Target, a peptidyl-prolyl cis-trans isomerase from Bacteroidota: MGCGDQGGNAANGNAAAENKEDAPAASTSGETMALIETDMGNIKVKLYDSTPKHKENFIKLAKEGYYDGTLFHRVIPGFMVQGGDPDSKTAQPGQPLGAGGPGYTIEAEIGAKHFRGALAAARQGDQVNPEKRSSGSQFYIVQNGPVPAAQLDQIIAQKGLQYTPEEKDYYLKVGGTPFLDGDYTVFGQVVEGLDVVDKIANAQRAPGDRPLQDIKMKVKIL

Starting minibinder, 92 residues: EKVEVEVLSLEDDILTLKVKMKDDDGKEKTYIFKVKVKNAKKYESVEVLSVSESKGNVFFTVKLDGKTRYFRIFEEDGEVKVTIFSLGKDDD

Computed backbone of the complex, before any changes:
């Protein structure tokens, strides 16, 4: 079930917590939580059952330590923060980033909307990737705030997607990037630490949107 | 602020854009950008999608050969710039 199909403001919050009375060894259950730790603070995300390939892959890479020491290498305030490039573990100051990954892509699981705090998979653009396959490791977290009503109405009309009143209200009051809906896989949602996402997004940047001071992460499955 | 984007031409893999925007003083400025776009033959439409309140980022899309490409207008080092972007490997 997508995070935006609920009434009220807590659009990122409730698919999760209380329903995990067992923690099977597979760790692929729908209430799986992950913790992204940074020196700027922690970001807690839930991973969606509706995107099982992306969920399982994120869990696998996190448990392998794949994300540990990678950077939030591209941050754009009013838009998103992006990380998960393995090349960023050893990057020199000023080194271009954004090309790395685990050597595979993931079939698209497009459906959930890009609300503020959405955890979504990066991918190459449609020109070389018409099937919209996701990077095996790179992800972004949506940071943008409230979407003006006129912009939202225009985007909805053009996307041809179904939006519930609750989803529209979330975009209007809390925010997100609805112009990405239908084009990228959203596989999770921030449940705690949106203020940390804001801090990361507003870090000082070099040209190319790389933070001047590296923002390293570790990812733990909870 | 209102931003208008018009595609003037697509020739020899170069997309020529006319951008009108207002600065902080309300003065309208017009910019012409030439952007290299790989493997693009047919322009279909352009649409301004969002303006980030915080930093003057403008996101727009251009539909080329049935496929959507995302563009970002922003200011860097005192210059207004346009770039094609993706949320992954950037190969345009």
């Amino acid at each position: 079930m997508g995070c935006g199909d609920q009434g009220g403001n807590a659009a990122n919050g409730n698919a999760a917590a209380e329903n995990k009375e067992d923690a099977p060894a597979a760790s692929t259950s729908g209430e799986t939580m992950a913790l992204i730790e940074t020196d700027m603070g922690n970001i807690k995300v839930k991973l969606y059952d509706s995107t099982p390939k992306h969920k399982e892959n994120f869990i696998k890479l996190a448990k392998e330590g794949y994300y540990d020491g990678t950077l939030f290498h591209r941050v754009i305030p009013g838009f998103m923060v992006q990380g998960g490039d393995p090349d960023s573990k050893t990057a020199q100051p000023g080194q271009p980033l954004g090309a790395g990954g685990p050597g595979y892509t993931i079939e698209a699981e497009i459906g959930a909307k890009h609300f503020r705090g959405a955890l979504a998979a990066a991918r190459q653009g449609d020109q070389v990737n018409p099937e919209k396959r996701s990077s095996g490791s790179q992800f972004y977290i949506v940071q943008n705030g409230p979407v003006p009503a006129a912009q939202l109405d225009q985007i909805i009309a053009q996307k041809g997607l179904q939006y519930t009143p609750e989803e529209k209200d979330y975009y209007l009051k809390v925010g997100g990037t609805p112009f990405l809906d239908g084009d990228y896989t959203v596989f999770g949602q921030v449940v705690e630490g949106l203020d940390v996402v804001d801090k990361i997004a507003n870090a000082q940047r070099a040209p190319g949107d790389r933070p001047l001071q590296d923002i390293k992460m570790k990812v733990k499955i909870l | 602020e209102k931003v208008e984007v018009e595609v003037l031409s697509l020739e020899d893999d170069i997309l020529t854009l006319k951008v009108k925007m207002k600065d902080d003083d309300g003065k309208e400025k017009t910019y012409i950008f030439k952007v290299k776009v790989k493997n693009a033959k047919k322009y279909e439409s352009v649409e301004v999608l969002s303006v980030s309140e915080s930093k003057g980022n403008v996101f727009f899309t251009v539909k080329l050969d049935g496929k959507t490409r995302y563009f970002r207008i922003f200011e860097e080092d005192g210059e207004v710039k346009v770039t094609i972007f993706s949320l992954g490997k950037d190969d345009d």

The site on the target combined strand residues such as Arg74, Phe79, Met80, Gln82 and Tyr140 with helical residues including Gln154, Gln158, Phe179 and Leu180. Loops contributed Pro77, the stretch from Ala122 to Val128, Asp183, Tyr184 and Asp209, among others. All structures and binding effects described here were computed, not measured. Each change was made to the binder and judged against the current lead, initially the starting design.

The first step, K55F, replaced a loop lysine that only grazed the target's Pro77. Predicted binding was unchanged. Phe55 found no lasting partner, so the added hydrophobic surface apparently went unused, and the change was dropped.

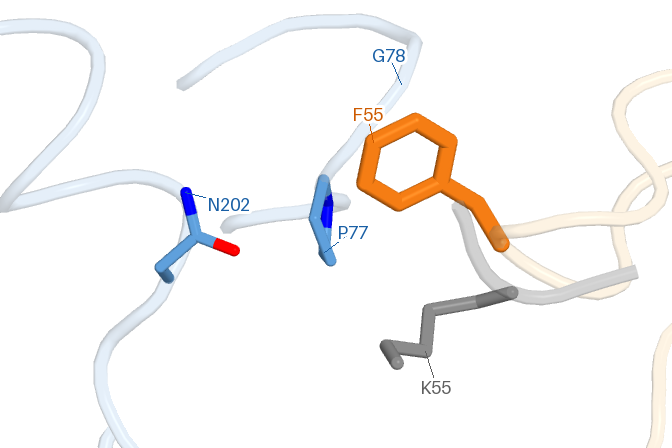
K55F, with the old side chain in gray, the new one in orange, and target residues Pro77, Gly78 and Asn202 in blue. Here and below, any dashes link polar atoms that lie close in one sampled model; the text goes by what most predictions agree on, which may be fewer bonds.

D91A removed a loop aspartate that hydrogen-bonded to the target's Gln124. The variant came out level in the prediction and was not kept. Ala91 made no stable contact, which suggested that the hydrogen bond had been worth little, as is common where water competes for polar groups.

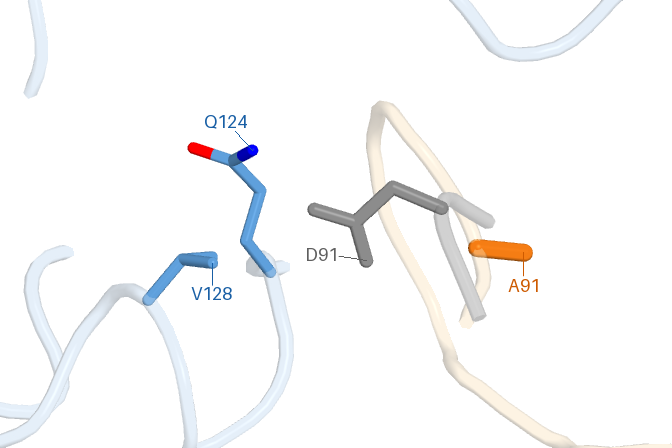
D91A beside target residues Gln124 and Val128.

L87F altered a loop leucine nestled among the target's Phe79, Met80, Tyr140, Leu180 and Tyr184, with a main-chain hydrogen bond to Arg123. Predicted binding was improved, and this variant became the current lead. Phe87 retained those side-chain neighbors, also reached Gln82 and Ala122, and hydrogen-bonded through its backbone to Gln82 instead of Arg123. The larger ring probably filled this hydrophobic, partly aromatic pocket more completely.

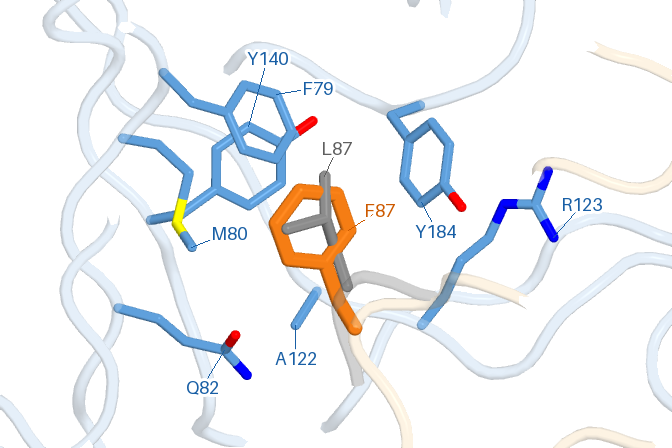
L87F among target residues Phe79, Met80, Gln82, Ala122, Arg123, Tyr140 and Tyr184.

Next, L49K put a charge in place of a loop leucine resting on the target's Phe179. No effect on affinity was predicted, so the lead kept its leucine. Lys49 still lay against Phe179 and added a hydrogen bond to Gln158, while the binder's Tyr70 lost one to the target's Lys159. Gain and loss may have cancelled.

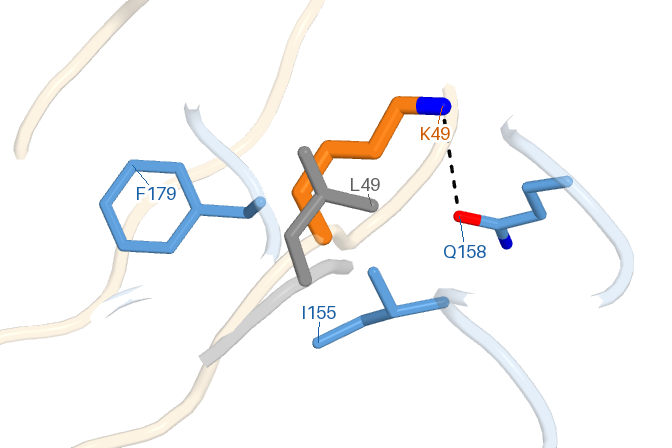
L49K near target residues Ile155, Gln158 and Phe179.

V46R changed a loop valine that had no persistent contact with the target. It was expected to enhance affinity and joined Phe87 in the current lead. Arg46 made no persistent contact either, but the neighboring segment shifted. The binder's Ser50 and Glu53 formed backbone hydrogen bonds to the target's Gln158 and Gln151, and Ser52 met Phe179, while Glu47, Val48 and Leu49 each gave up a contact. The benefit was presumably indirect, arising from how this segment sat against the target.

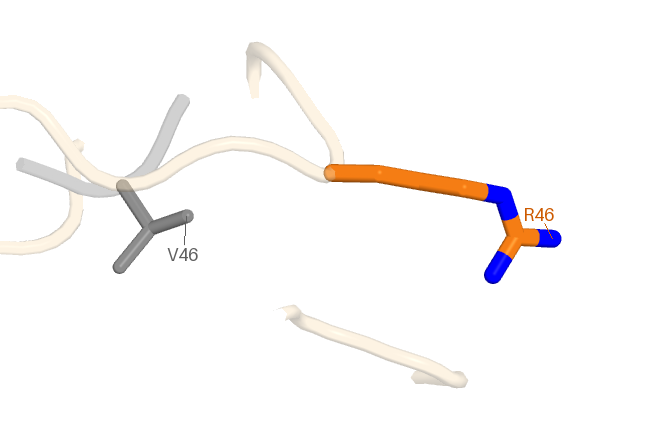
V46R, with the old binder superimposed on the new pose and no target residue close enough to draw.

F85H exchanged a loop phenylalanine that lay against the target's Arg74 and Phe79. This variant came out behind in the prediction and was discarded. His85 still touched Phe79 and hydrogen-bonded to Arg74, but the binder's Asp90 lost its bond to the backbone of the target's Gly125. A polar ring may have been a poorer partner for Phe79, at a cost the new bond did not repay.

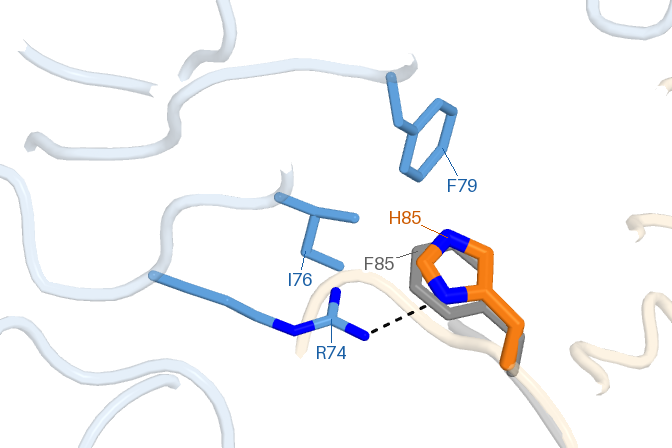
F85H with target residues Arg74, Ile76 and Phe79.

F87L returned leucine to the pocket, where phenylalanine had spanned the target's Phe79, Met80, Gln82, Ala122, Tyr140, Leu180 and Tyr184. Predicted binding was reduced, and Phe87 stayed. Leu87 recovered the main-chain bond to Arg123 but no longer reached Gln82 or Ala122, and the binder's Phe85 lost touch with the target's Arg74. This fitted the idea that leucine left the pocket underfilled.

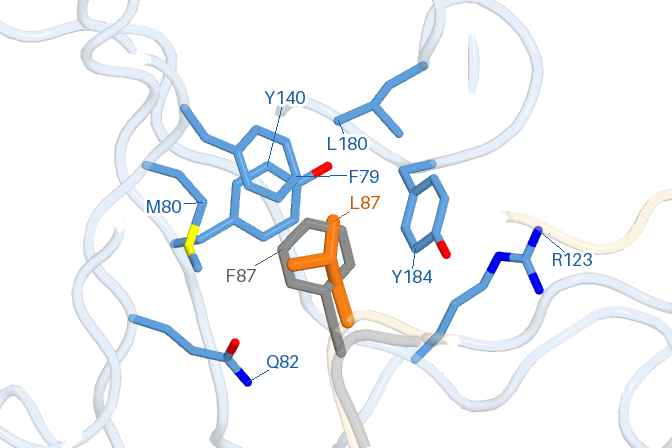
F87L among target residues Phe79, Met80, Gln82, Arg123, Tyr140, Leu180 and Tyr184.

In F59L, the residue replaced was a strand phenylalanine touching both Phe79 and Phe179 of the target. The change was expected to reduce affinity and was rejected. Leu59 touched the same two rings, so the identity of its partners did not explain the result. A smaller, nonaromatic side chain may have fitted them less closely; the binder's Ser54 also lost contact with the target's Gly78.

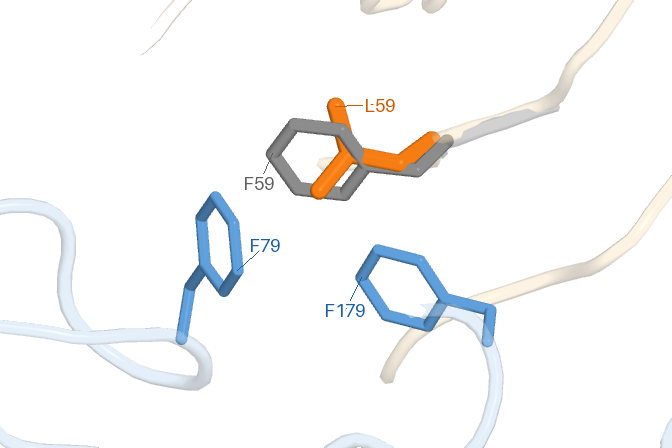
F59L with target residues Phe79 and Phe179.

F85L revisited the phenylalanine next to the target's Arg74 and Phe79. It came out about even with the current lead in the prediction and was not adopted. Leu85 kept only the contact with Phe79. Taken with the histidine variant, this suggested that nonpolar character mattered more here than a ring or a contact with Arg74.

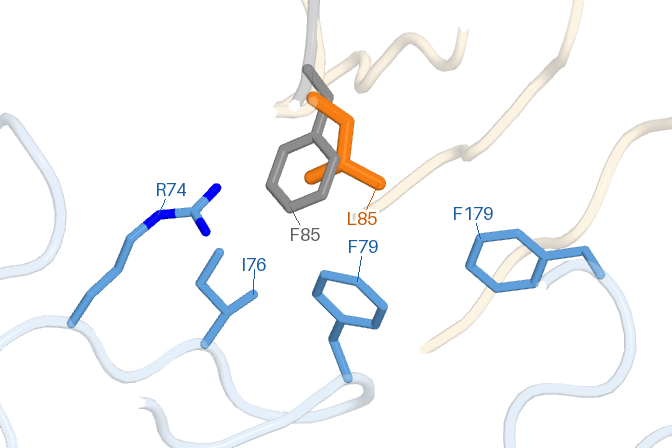
F85L near target residues Arg74, Ile76, Phe79 and Phe179.

E76L replaced a strand glutamate that leaned on the target's Pro207 and hydrogen-bonded to the backbone of Gly208. Predicted binding was essentially unaltered, and Glu76 remained. Leu76 preserved the proline contact without the hydrogen bond, implying that neither that bond nor the charge was essential.

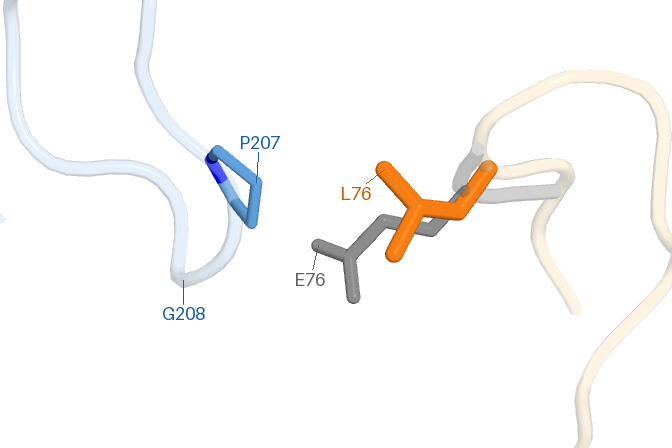
E76L beside target residues Pro207 and Gly208.

D92S changed the binder's C-terminal aspartate, which only brushed the target's Gln127. The change was neutral in the prediction and was left out. Ser92 made equally little contact, so there was probably not much to gain or lose.

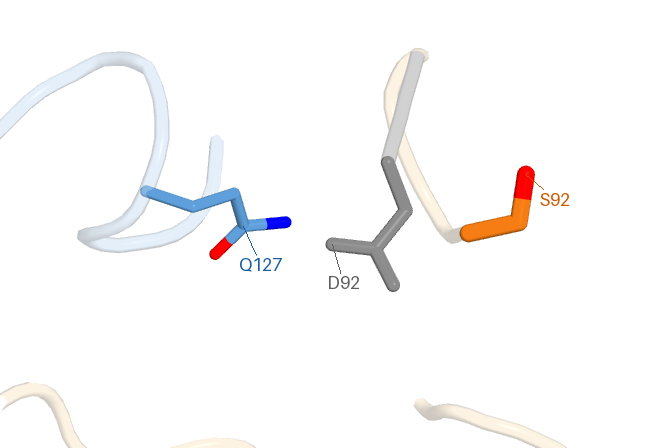
D92S near target residue Gln127.

L49K was then tried with Arg46 present. In this setting Leu49 no longer rested on the target's Phe179 and instead made a backbone hydrogen bond to Gln158. The variant came out ahead in the prediction and became the current lead. Lys49 itself only skimmed the target's Gln154, but the binder's Ser50 traded its backbone bond to Gln158 for close contact with Gln154 and Ile155. The gain may have come from resettling this loop. A change that had been neutral earlier thus had a different predicted effect once its surroundings had moved.

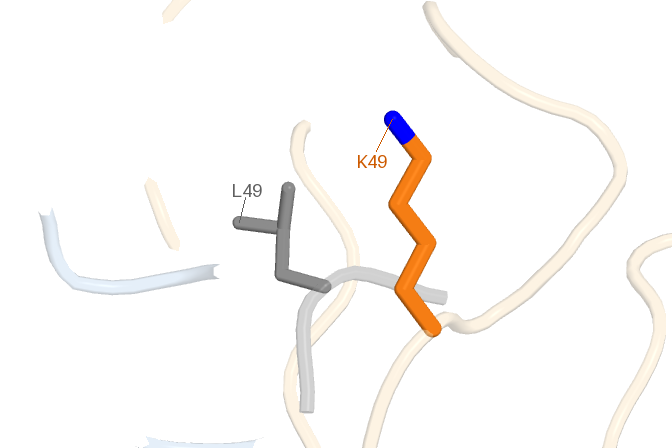
L49K, with the old binder overlaid on the new pose and no target residue near enough to show.

Y70H replaced a well-connected strand tyrosine. Tyr70 hydrogen-bonded to the target's Lys159, Asp183 and the backbone of Phe179, and pressed against Phe179, Leu180, Asp183 and Tyr184. Predicted binding was reduced, so tyrosine was retained. His70 kept only a hydrogen bond to Asp183, and the binder's Ser50 slipped off the target's Gln154 and Ile155. Histidine was probably too short and polar to supply both the nonpolar surface and the reach of tyrosine's hydroxyl.

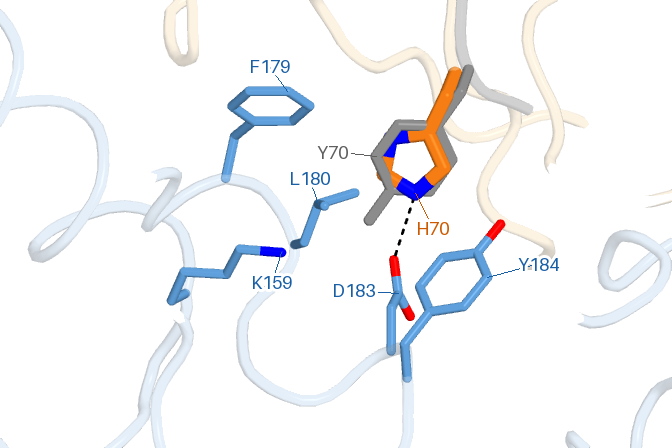
Y70H with target residues Lys159, Phe179, Leu180, Asp183 and Tyr184.

R69Y exchanged a strand arginine that lay along the target's Gln127 and hydrogen-bonded to it. The variant was expected to leave affinity about the same and was set aside. Tyr69 still lay against Gln127, and the binder's Asp91 now supplied a hydrogen bond to that glutamine, perhaps compensating for the one lost.

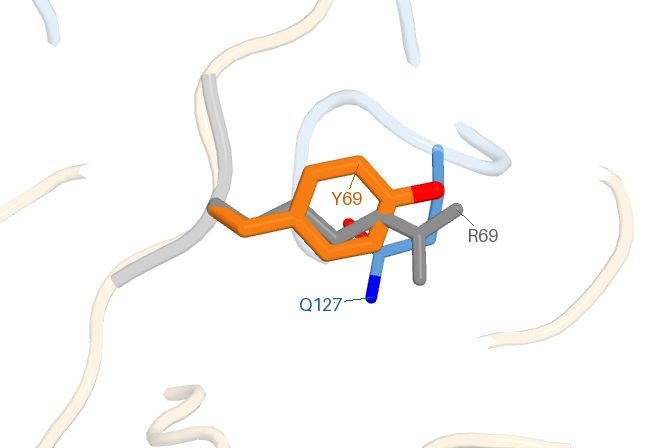
R69Y beside target residue Gln127.

F87L was repeated in the lead carrying Lys49, where Phe87 still occupied the target's pocket and bonded through its backbone to Gln82. Leucine came out behind in the prediction, and Phe87 was kept. Once more, Leu87 bonded to Arg123 but lost Gln82 and Ala122, and the binder's Tyr70 also lost its bond to the target's Lys159. The same preference in three settings strengthened the inference that the pocket suited the larger ring.

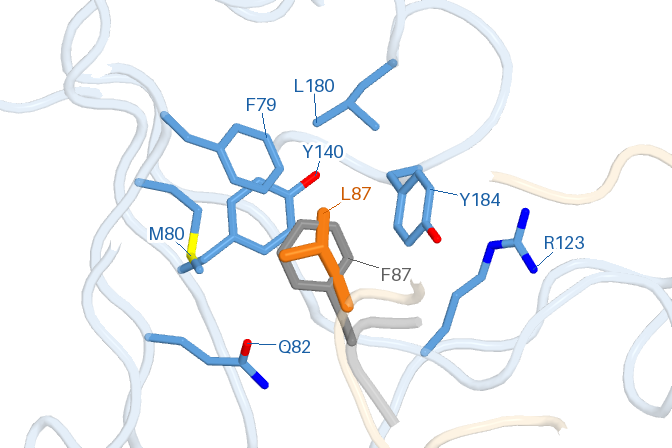
F87L in the Lys49 design, among target residues Phe79, Met80, Gln82, Arg123, Tyr140, Leu180 and Tyr184.

The best design was V46R/L49K/L87F, which came out far ahead of the start in the prediction and had a confidently modelled interface.

Final sequence: EKVEVEVLSLEDDILTLKVKMKDDDGKEKTYIFKVKVKNAKKYESREVKSVSESKGNVFFTVKLDGKTRYFRIFEEDGEVKVTIFSFGKDDD

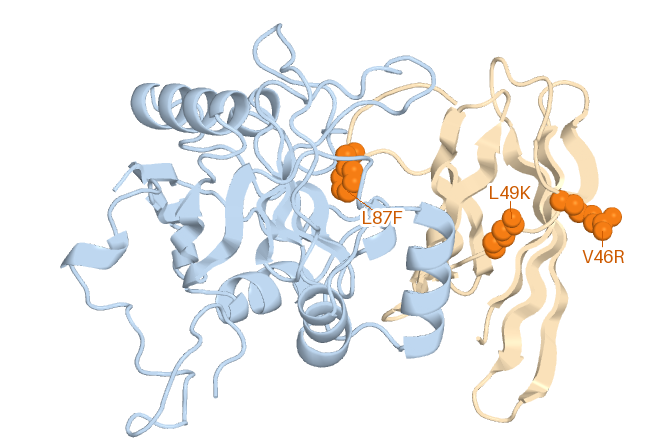
The final complex, with the target in pale blue, the binder in pale orange, and side chains that differ from the start as orange spheres.

Overall, the predictions favored a binder that covered the target's hydrophobic residues with aromatic side chains at three positions. Phe87 filled the pocket around Met80, Ala122 and Tyr140, Phe59 bridged Phe79 and Phe179, and Tyr70 combined nonpolar contact with hydrogen bonds to Lys159 and Asp183. Binder position 85 favored a nonpolar partner for the target's Phe79, either phenylalanine or leucine. Arg46 and Lys49 appeared to help indirectly, the lysine only after the arginine was in place.

The changes tried at binder positions 55, 69, 76, 91 and 92 made little predicted difference, even when they removed a hydrogen bond. The salt bridge from the binder's Arg72 to the target's Asp209 was never tested. The changes to avoid, according to the predictions, were shrinking Phe59 or Phe87 to leucine and placing histidine at position 70 or 85.